# Side chains at the interface of a minibinder and a bacterial oxidoreductase

The surface covered by this binder was mostly helical, bordered by loops, with nonpolar side chains lying among charged ones. It belonged to an oxidoreductase from the Terrabacteria group, possibly a single domain of that protein.

The target sequence was: MARTVADVMTSHPATVEADQPVSVAASLMRDNDTGAVIVNDNGRIKGIVTDRDITVRVTADERGPDTPVRDACSPSVEAVGPDTSIDQAVQLMRTHAVRRLPVVEDGRAVGVVSLGDLAMERDPNSALADISAAEGNR

The starting minibinder, 68 residues long, was: SAEIDAEQRQVEAEHEEMKKHADEKPFGREIVMIIQALIRALRRSRSPESRRFHLLFIRLFIRRFARQ

Co-folded model of the target and the binder:
């Protein structure tokens, strides 16, 4: 029975440096079958970049594959710890209109938790319906 | 360039097929809309590198749709 994000998260997430091109992030998404990649900047976790971020911020603005990842990242970063409860993680996703959160322990990315991961541990129709209606999570 | 053109036609055809099934899958309509936006960008792209970049993302979302 899962009670924390550590129980459901994807461990050992793919990472990219903030100054690398979005094409590198896209290749990592393909090769690791994920929609999200952890962004590092000078050895520190800057946040997360998603396939939706790249579509919205790079492709829609007619920028190219050489665009730095830092330009595609969400402007605010909210992280959780591995001991964060599933209910609290869902609440943070709703509050910040995001579908994924980085899981950080001692300043290091240890995982990524997604709405899909959390929906399996809660009533999936209720959580998915609320976030699907949120325009900011496109 | 001929290979890129063929891939573009392939993903455009697959997108049209996906539209028929968008309501059958979680987030299916959203994925179809994202692919539509990527196809629009692909059609405007001038360089082979940019076209390959958009094709890569289109295939990522096609794969996500198929796996639901």
């Amino acid at each position: 029975m899962a009670r924390t994000v550590a129980d459901v998260m994807t461990s050992h997430p793919a990472t990219v440096e903030a100054d690398q091109p979005v094409s590198v992030a896209a290749s990592l998404m393909r090769d690791n079958d994920t929609g999200a990649v952890i962004v590092n900047d000078n050895g520190r976790i800057k946040g997360i970049v998603t396939d939706r971020d790249i579509t919205v911020r790079v492709t829609a603005d007619e920028r190219g594959p050489d665009t730095p990842v830092r330009d595609a990242c969400s402007p605010s970063v909210e992280a959780v710890g591995p001991d964060t409860s599933i209910d609290q993680a869902v609440q943070l996703m709703r509050t910040h209109a995001v579908r994924r959160l980085p899981v950080v322990e001692d300043g290091r990315a240890v995982g990524v938790v997604s709405l899909g991961d959390l929906a399996m541990e809660r009533d999936p129709n209720s959580a998915l319906a609320d976030i699907s209606a949120a325009e900011g999570n496109r | 360039s001929a290979e890129i053109d063929a891939e573009q036609r392939q993903v455009e055809a697959e997108h049209e097929e996906m539209k028929k099934h968008a309501d059958e899958k979680p987030f299916g309509r959203e994925i179809v809309m994202i692919i539509q936006a990527l196809i629009r960008a692909l059609r405007r792209s001038r360089s082979p590198e940019s076209r390959r970049f958009h094709l890569l993302f289109i295939r990522l979302f096609i794969r996500r749709f198929a796996r639901q």

Every structure and outcome here came from computational prediction and assessment of the interface, with nothing measured. All substitutions were in the binder, and each mutant was compared with the parent sequence, meaning the best design up to that point.

## 1. Isoleucine 34 to leucine

The first mutant changed isoleucine 34 to leucine in helix 2. The starting binder could not be placed reliably on the target, so the isoleucine's contacts were unknown. The call for this substitution was that predicted binding went up sharply.

Leu34 rested against the target's Arg52 and Thr55. Moving the side-chain branch away from the backbone may have suited the helix or eased its fit. This mutant became the parent sequence.

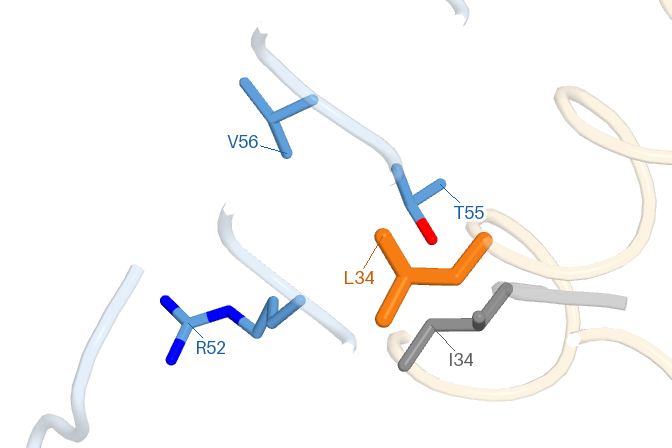
Isoleucine 34 to leucine, with the old side chain gray, the new one orange, and target Arg52, Thr55 and Val56 blue. The close-ups each come from a single predicted structure, whose polar contacts are dashed; only those that persist from model to model count as bonds in the text.

## 2. Phenylalanine 53 to valine, phenylalanine 61 to tyrosine

Both substitutions lay in helix 3, where Phe53 had touched target Val22, Ser23, Ala26 and Pro65, and Phe61 had touched target Asp51. When predicted binding was examined, the result was a loss relative to the parent sequence.

Val53 reached only target Ser23. Tyr61 stayed against target Asp51 and hydrogen-bonded to the target at Thr55 and the backbone of Asp51 and Arg52. Those bonds may not have repaid the cost of burying a hydroxyl, though the two substitutions could not be separated here.

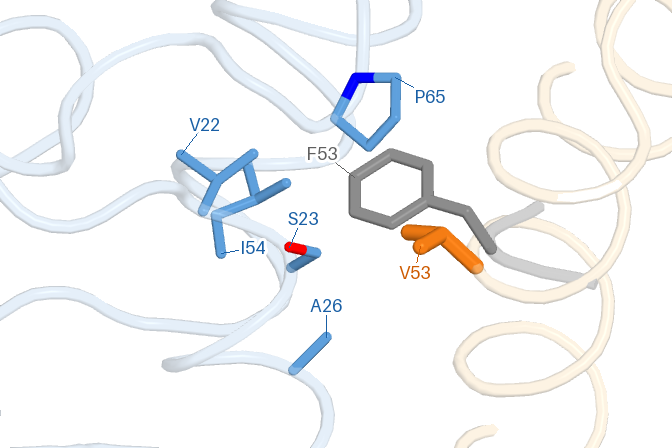
Phenylalanine 53 to valine, with target Val22, Ser23, Ala26 and Pro65.

## 3. Phenylalanine 27 to glutamine

In a binder loop, Phe27 had leaned on target Arg99. The computed affinity of the glutamine mutant, set against the parent sequence, came out even. Gln27 found no lasting partner, suggesting that the ring's contact had been worth little. Phenylalanine stayed.

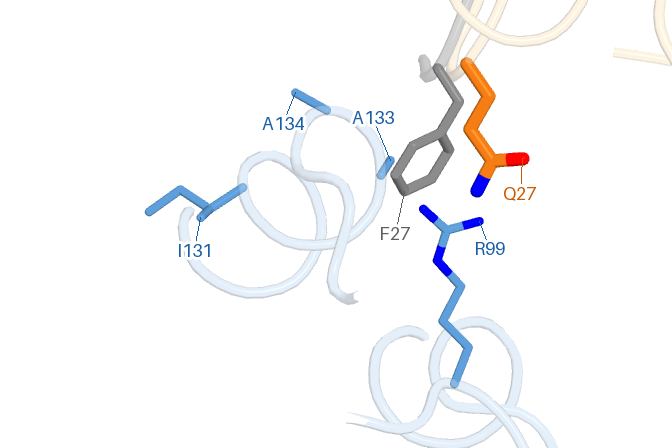
Phenylalanine 27 to glutamine, with target Arg99, Ile131, Ala133 and Ala134.

## 4. Phenylalanine 61 to histidine

Histidine replaced the ring that lay against target Asp51. Here the call was that modelled binding went down.

His61 kept that contact and hydrogen-bonded to target Thr55. Nearby, binder Leu60 took over target Met29 from binder Phe57, and binder Phe53 lost target Ala26. A smaller, more polar ring may have seated helix 3 less well in this parent.

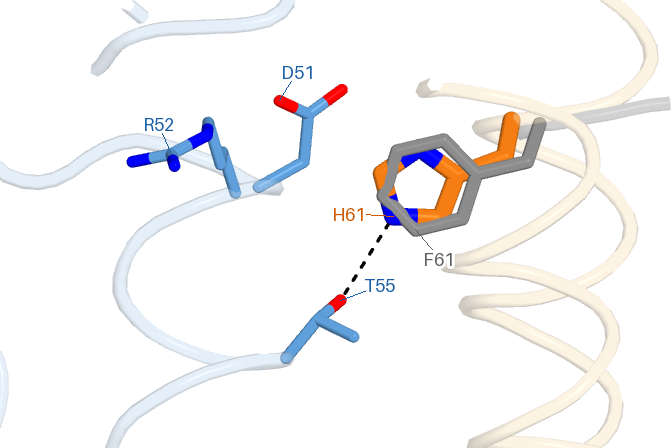
Phenylalanine 61 to histidine, with target Asp51, Arg52 and Thr55.

## 5. Leucine 38 to valine

Back in helix 2, Leu38 had touched target Thr55 and Thr59. Examining the valine mutant for binding gave a predicted gain over the parent sequence.

Val38 touched only target Thr55, which binder Phe61 now reached too, while target Met29 passed from binder Phe57 to Leu60. The shorter side chain perhaps let its neighbours settle more snugly. Valine was carried forward.

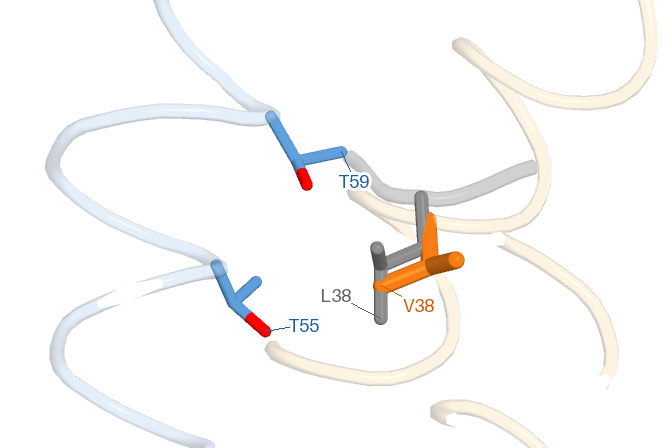
Leucine 38 to valine, with target Thr55 and Thr59.

## 6. Phenylalanine 61 to aspartate

Binder Phe61 now lay across target Asp51 and Thr55. Set against the parent sequence, the aspartate mutant's expected affinity came out far behind.

Asp61 hydrogen-bonded to target Thr55, but the ring's packing was gone. Helix 2 contacts also shifted, with binder Leu34 trading target Arg52 for Val56. Losing the ring and placing a negative charge near the target's Asp51 probably both hurt.

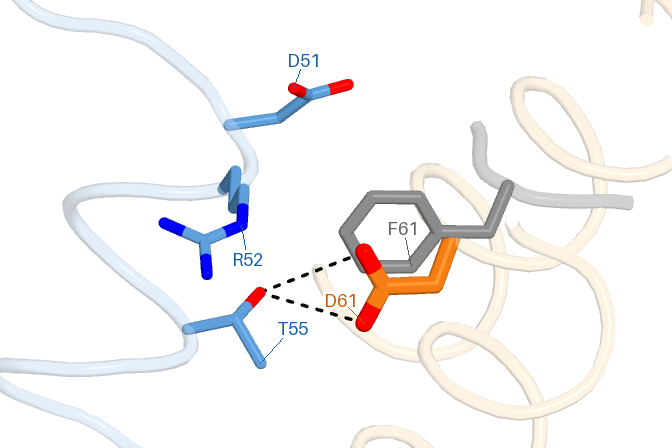
Phenylalanine 61 to aspartate, with target Asp51, Arg52 and Thr55.

## 7. Alanine 37 to isoleucine, phenylalanine 57 to leucine

Ala37 in helix 2 had only grazed target Thr55 and Thr59, while Phe57 in helix 3 had met target Ala26, Asp51 and Ile54. The call for the pair was that predicted binding rose.

Ile37 packed against target Thr55 and Ala60, and Leu57 against target Ile54. Binder Leu60, Phe61 and Arg63 gained contacts with target Arg30, Arg52 and the Met29 backbone, respectively. Adding bulk to one helix while trimming the other may have improved the fit, but neither substitution could be credited alone. Both entered the parent sequence.

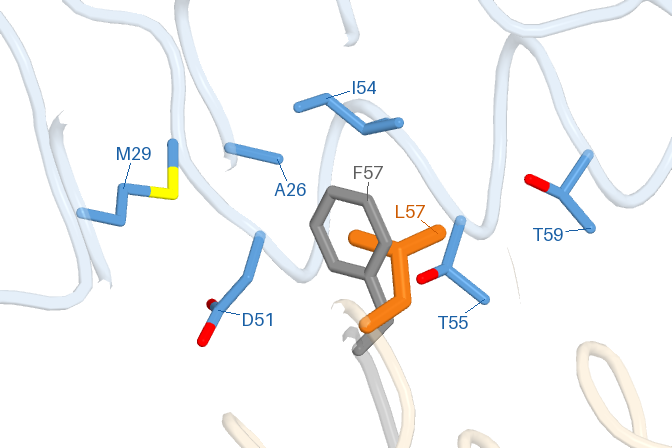
Phenylalanine 57 to leucine, with target Ala26, Met29, Asp51 and Ile54.

## 8. Phenylalanine 27 to serine

Serine replaced the loop ring that rested on target Arg99. Binding was examined, and the prediction was parity with the parent sequence. Like glutamine, Ser27 made no persistent contact, again suggesting a dispensable side chain. It was not kept.

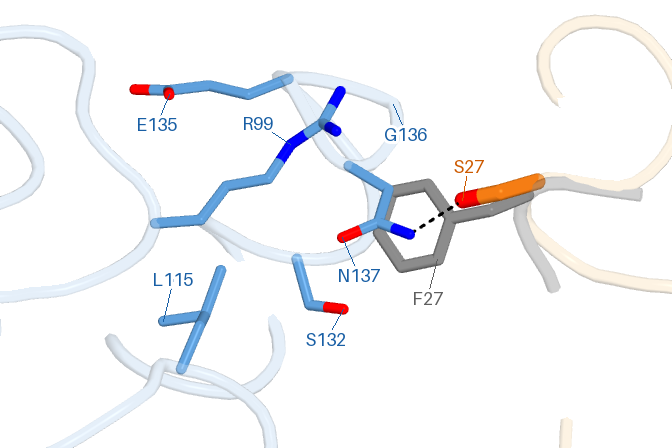
Phenylalanine 27 to serine, with target Arg99, Leu115 and Ser132.

## 9. Arginine 64 to tryptophan

Arg64 in helix 3 had formed a salt bridge with target Asp51 while sitting near the target's positive Arg100. In modelled affinity, the tryptophan mutant came out level with the parent sequence.

Trp64 lay against target Arg138 instead. Giving up an attraction and a repulsion together may have roughly cancelled. Arginine remained.

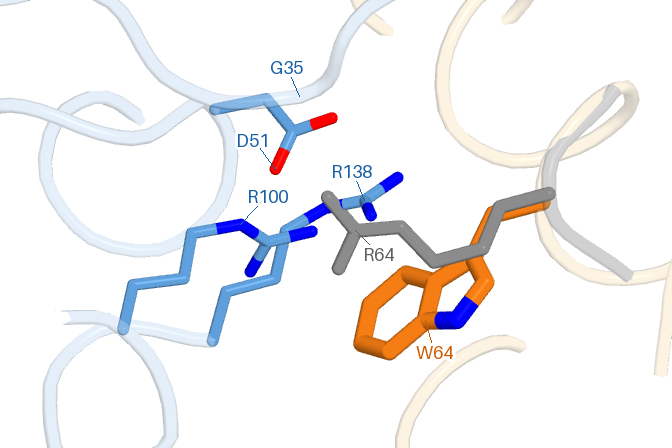
Arginine 64 to tryptophan, with target Asp51, Arg100 and Arg138.

## 10. Arginine 63 to alanine, arginine 64 to alanine

Binder Arg63 had packed and formed a salt bridge with target Asp33, and hydrogen-bonded to the backbone of target Met29 and Thr34. Its neighbour Arg64 had paired with target Asp51. The call for the double alanine mutant was that computed binding stayed flat.

Neither alanine held on to the target. Exposed polar contacts compete with water, which may be why these were worth so little. The parent sequence was unchanged.

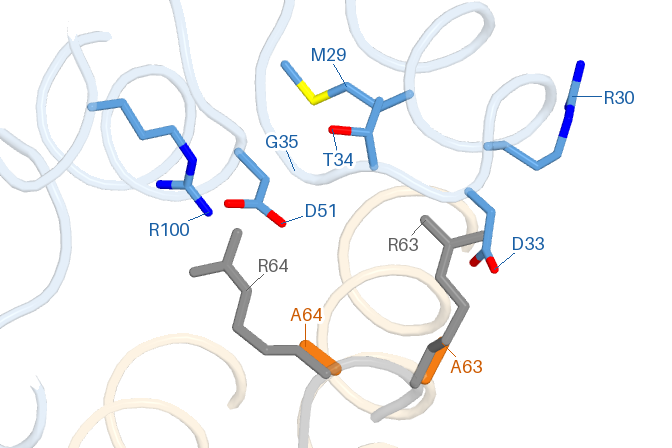
Arginines 63 and 64 to alanine, with target Met29, Asp33, Thr34, Asp51 and Arg100.

## 11. Leucine 34 to serine, arginine 64 to histidine

Binder Leu34 had covered target Arg52 and Thr55, and binder Arg64 had bridged to target Asp51. When this mutant's binding was examined, the predicted result matched the parent sequence, which was retained.

Ser34 only brushed the leucine's partners, and His64 hydrogen-bonded to target Asp51. The contacts did not explain why leucine could be spared after its large early effect. Perhaps removing isoleucine had been what mattered, or other substitutions now compensated.

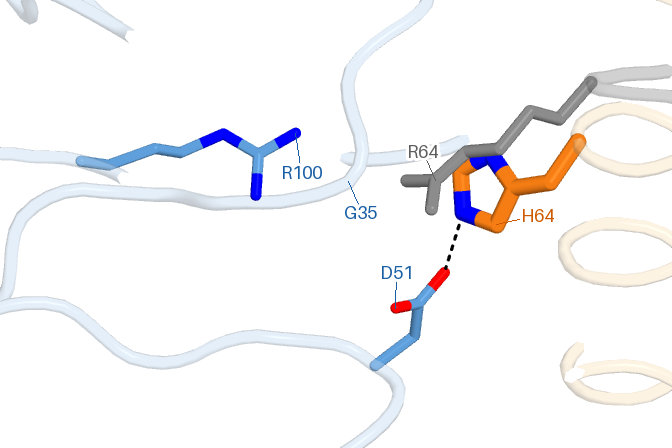
Arginine 64 to histidine, with target Gly35, Asp51 and Arg100.

## 12. Phenylalanine 27 to lysine

Lysine took the place of the ring beside target Arg99. This mutant's predicted affinity, set against the parent sequence, came out even.

Lys27 lay against that arginine despite their like charges, and binder Glu30 lost its salt bridge to it. Water may have screened the charges at this site. Lysine was not adopted.

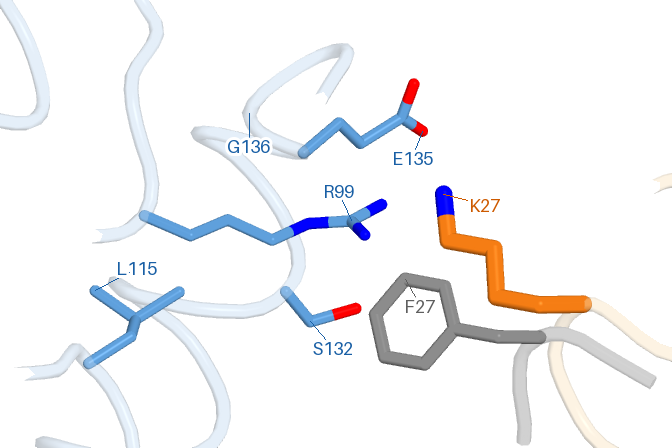
Phenylalanine 27 to lysine, with target Arg99, Leu115 and Ser132.

## 13. Phenylalanine 53 to valine

This time valine came alone, replacing a ring that touched target Val22, Ser23 and Pro65. The call was flat for expected binding, and the parent sequence stood.

Val53 kept target Ser23 and Pro65, and binder Ser50 also reached that proline. A smaller nonpolar group apparently sufficed. That cast suspicion on the tyrosine in mutant 2, although the parent had changed since then.

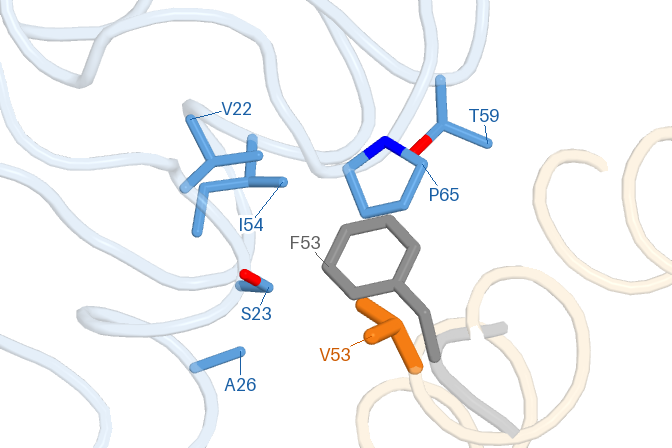
Phenylalanine 53 to valine, with target Val22, Ser23 and Pro65.

## 14. Phenylalanine 53 to methionine

Methionine was tried in place of the same ring, over target Val22, Ser23 and Pro65. Examination of modelled binding showed parity with the parent sequence.

Met53 preserved those contacts, although binder Arg63 lost its hydrogen bonds to the target backbone. A flexible nonpolar chain seemed an adequate stand-in, but it was not carried forward.

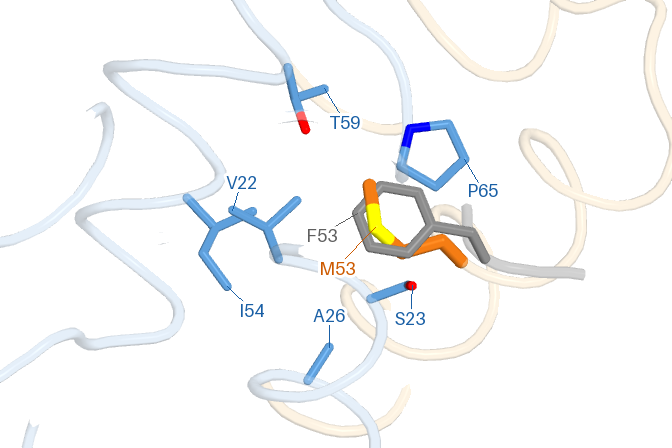
Phenylalanine 53 to methionine, with target Val22, Ser23 and Pro65.

## 15. Valine 38 to threonine

Binder Val38 had rested on target Thr55. The threonine mutant's computed affinity came out about equal to that of the parent sequence.

Thr38 only skimmed target Thr55 and Thr59. Since threonine resembles valine in shape, compactness may have mattered more here than direct contact. Valine stayed.

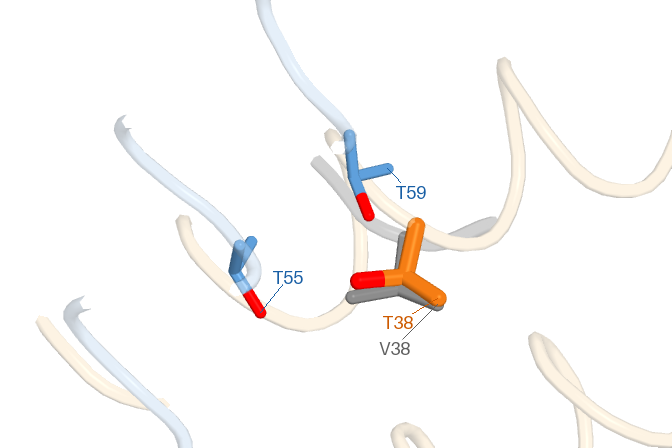
Valine 38 to threonine, with target Thr55 and Thr59.

## 16. Phenylalanine 53 to arginine

Arginine replaced the ring covering target Val22, Ser23 and Pro65. The call for this substitution was that predicted binding fell.

Arg53 retained only target Pro65. Binder Leu57 lost target Ile54, and binder Arg63 lost its bonds to the target backbone. A charged group probably suited this largely nonpolar patch less well than valine or methionine had.

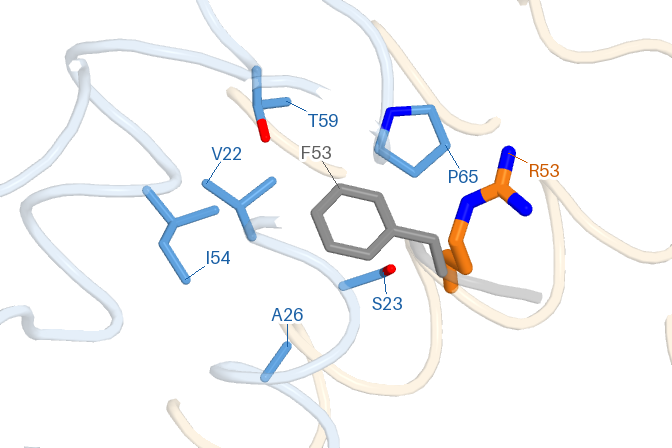
Phenylalanine 53 to arginine, with target Val22, Ser23, Ile54 and Pro65.

## 17. Phenylalanine 61 to histidine

Histidine returned in a parent whose Phe61 touched target Asp51, Arg52 and Thr55. With binding examined again, the computed result was parity with the parent sequence.

His61 once more met target Asp51 and hydrogen-bonded to target Thr55. Binder Ile37 gained target Thr59, and binder Leu60 gained target Ala26 and Asp51. This surrounding packing may have cushioned a substitution that had been costly in mutant 4. Phenylalanine was retained.

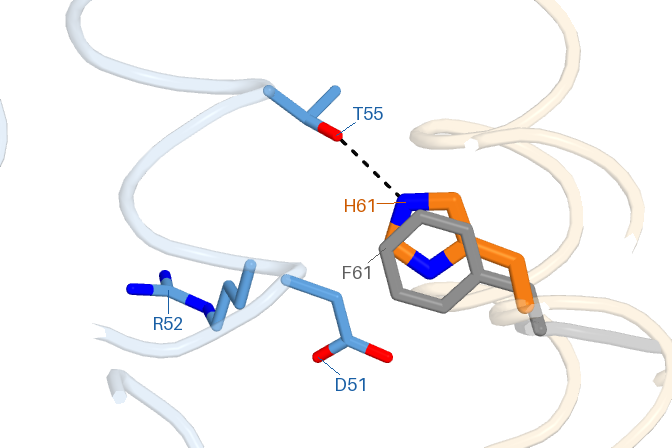
Phenylalanine 61 to histidine, with target Asp51, Arg52 and Thr55.

## 18. Alanine 41 to threonine, phenylalanine 53 to asparagine

Ala41 in helix 2 had scarcely reached target Thr59, while binder Phe53 had covered target Val22, Ser23 and Pro65. Set against the parent sequence, this mutant's predicted affinity came out behind.

Thr41 touched target Thr59 and Glu62 and hydrogen-bonded to the former's backbone, while Asn53 kept only target Pro65. The resemblance to the arginine mutant suggested that polarity at position 53 was responsible, though neither substitution was tested alone.

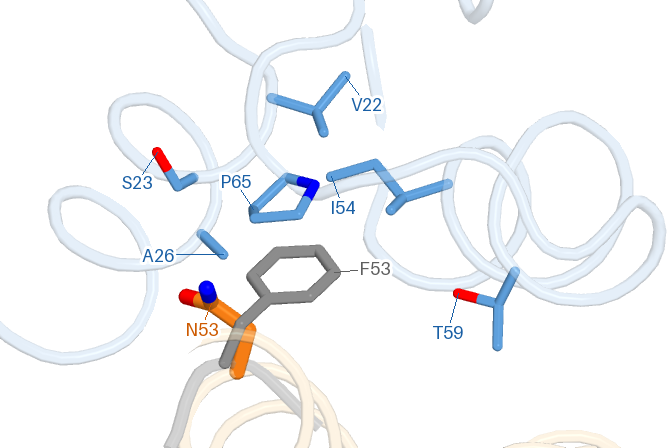
Phenylalanine 53 to asparagine, with target Val22, Ser23 and Pro65.

## What the predictions favored

The best design was mutant 7, whose predicted binding was far better than that of the start. It carried isoleucine 34 to leucine, alanine 37 to isoleucine, leucine 38 to valine and phenylalanine 57 to leucine.

Its sequence was: SAEIDAEQRQVEAEHEEMKKHADEKPFGREIVMLIQIVIRALRRSRSPESRRFHLLLIRLFIRRFARQ

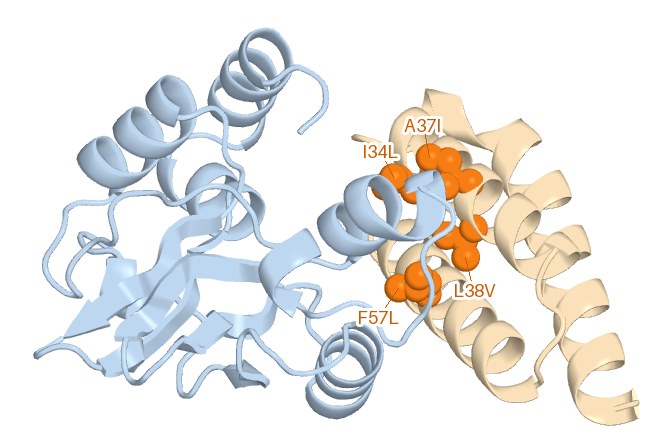
The final complex, with the target pale blue, the binder pale orange, and side chains that differ from the start as orange spheres.

The predictions favored well-fitted nonpolar packing from two binder helices. On helix 2, facing the target around Thr55, that meant leucine over isoleucine at 34, although serine was tolerated in a later double mutant, and a compact valine or threonine at 38. Isoleucine at 37 was favored together with leucine at 57.

On helix 3, position 53 did best with a nonpolar side chain, whether phenylalanine, methionine or valine, facing target Ser23 and Pro65. Position 61 favored a ring against target Asp51 and Thr55, most dependably phenylalanine. Binder positions 27, 63 and 64 tolerated every replacement tried, even when salt bridges disappeared.

The predictions argued against arginine at binder position 53, probably against asparagine there and tyrosine at 61, and most strongly against aspartate at 61, beside the target's own Asp51.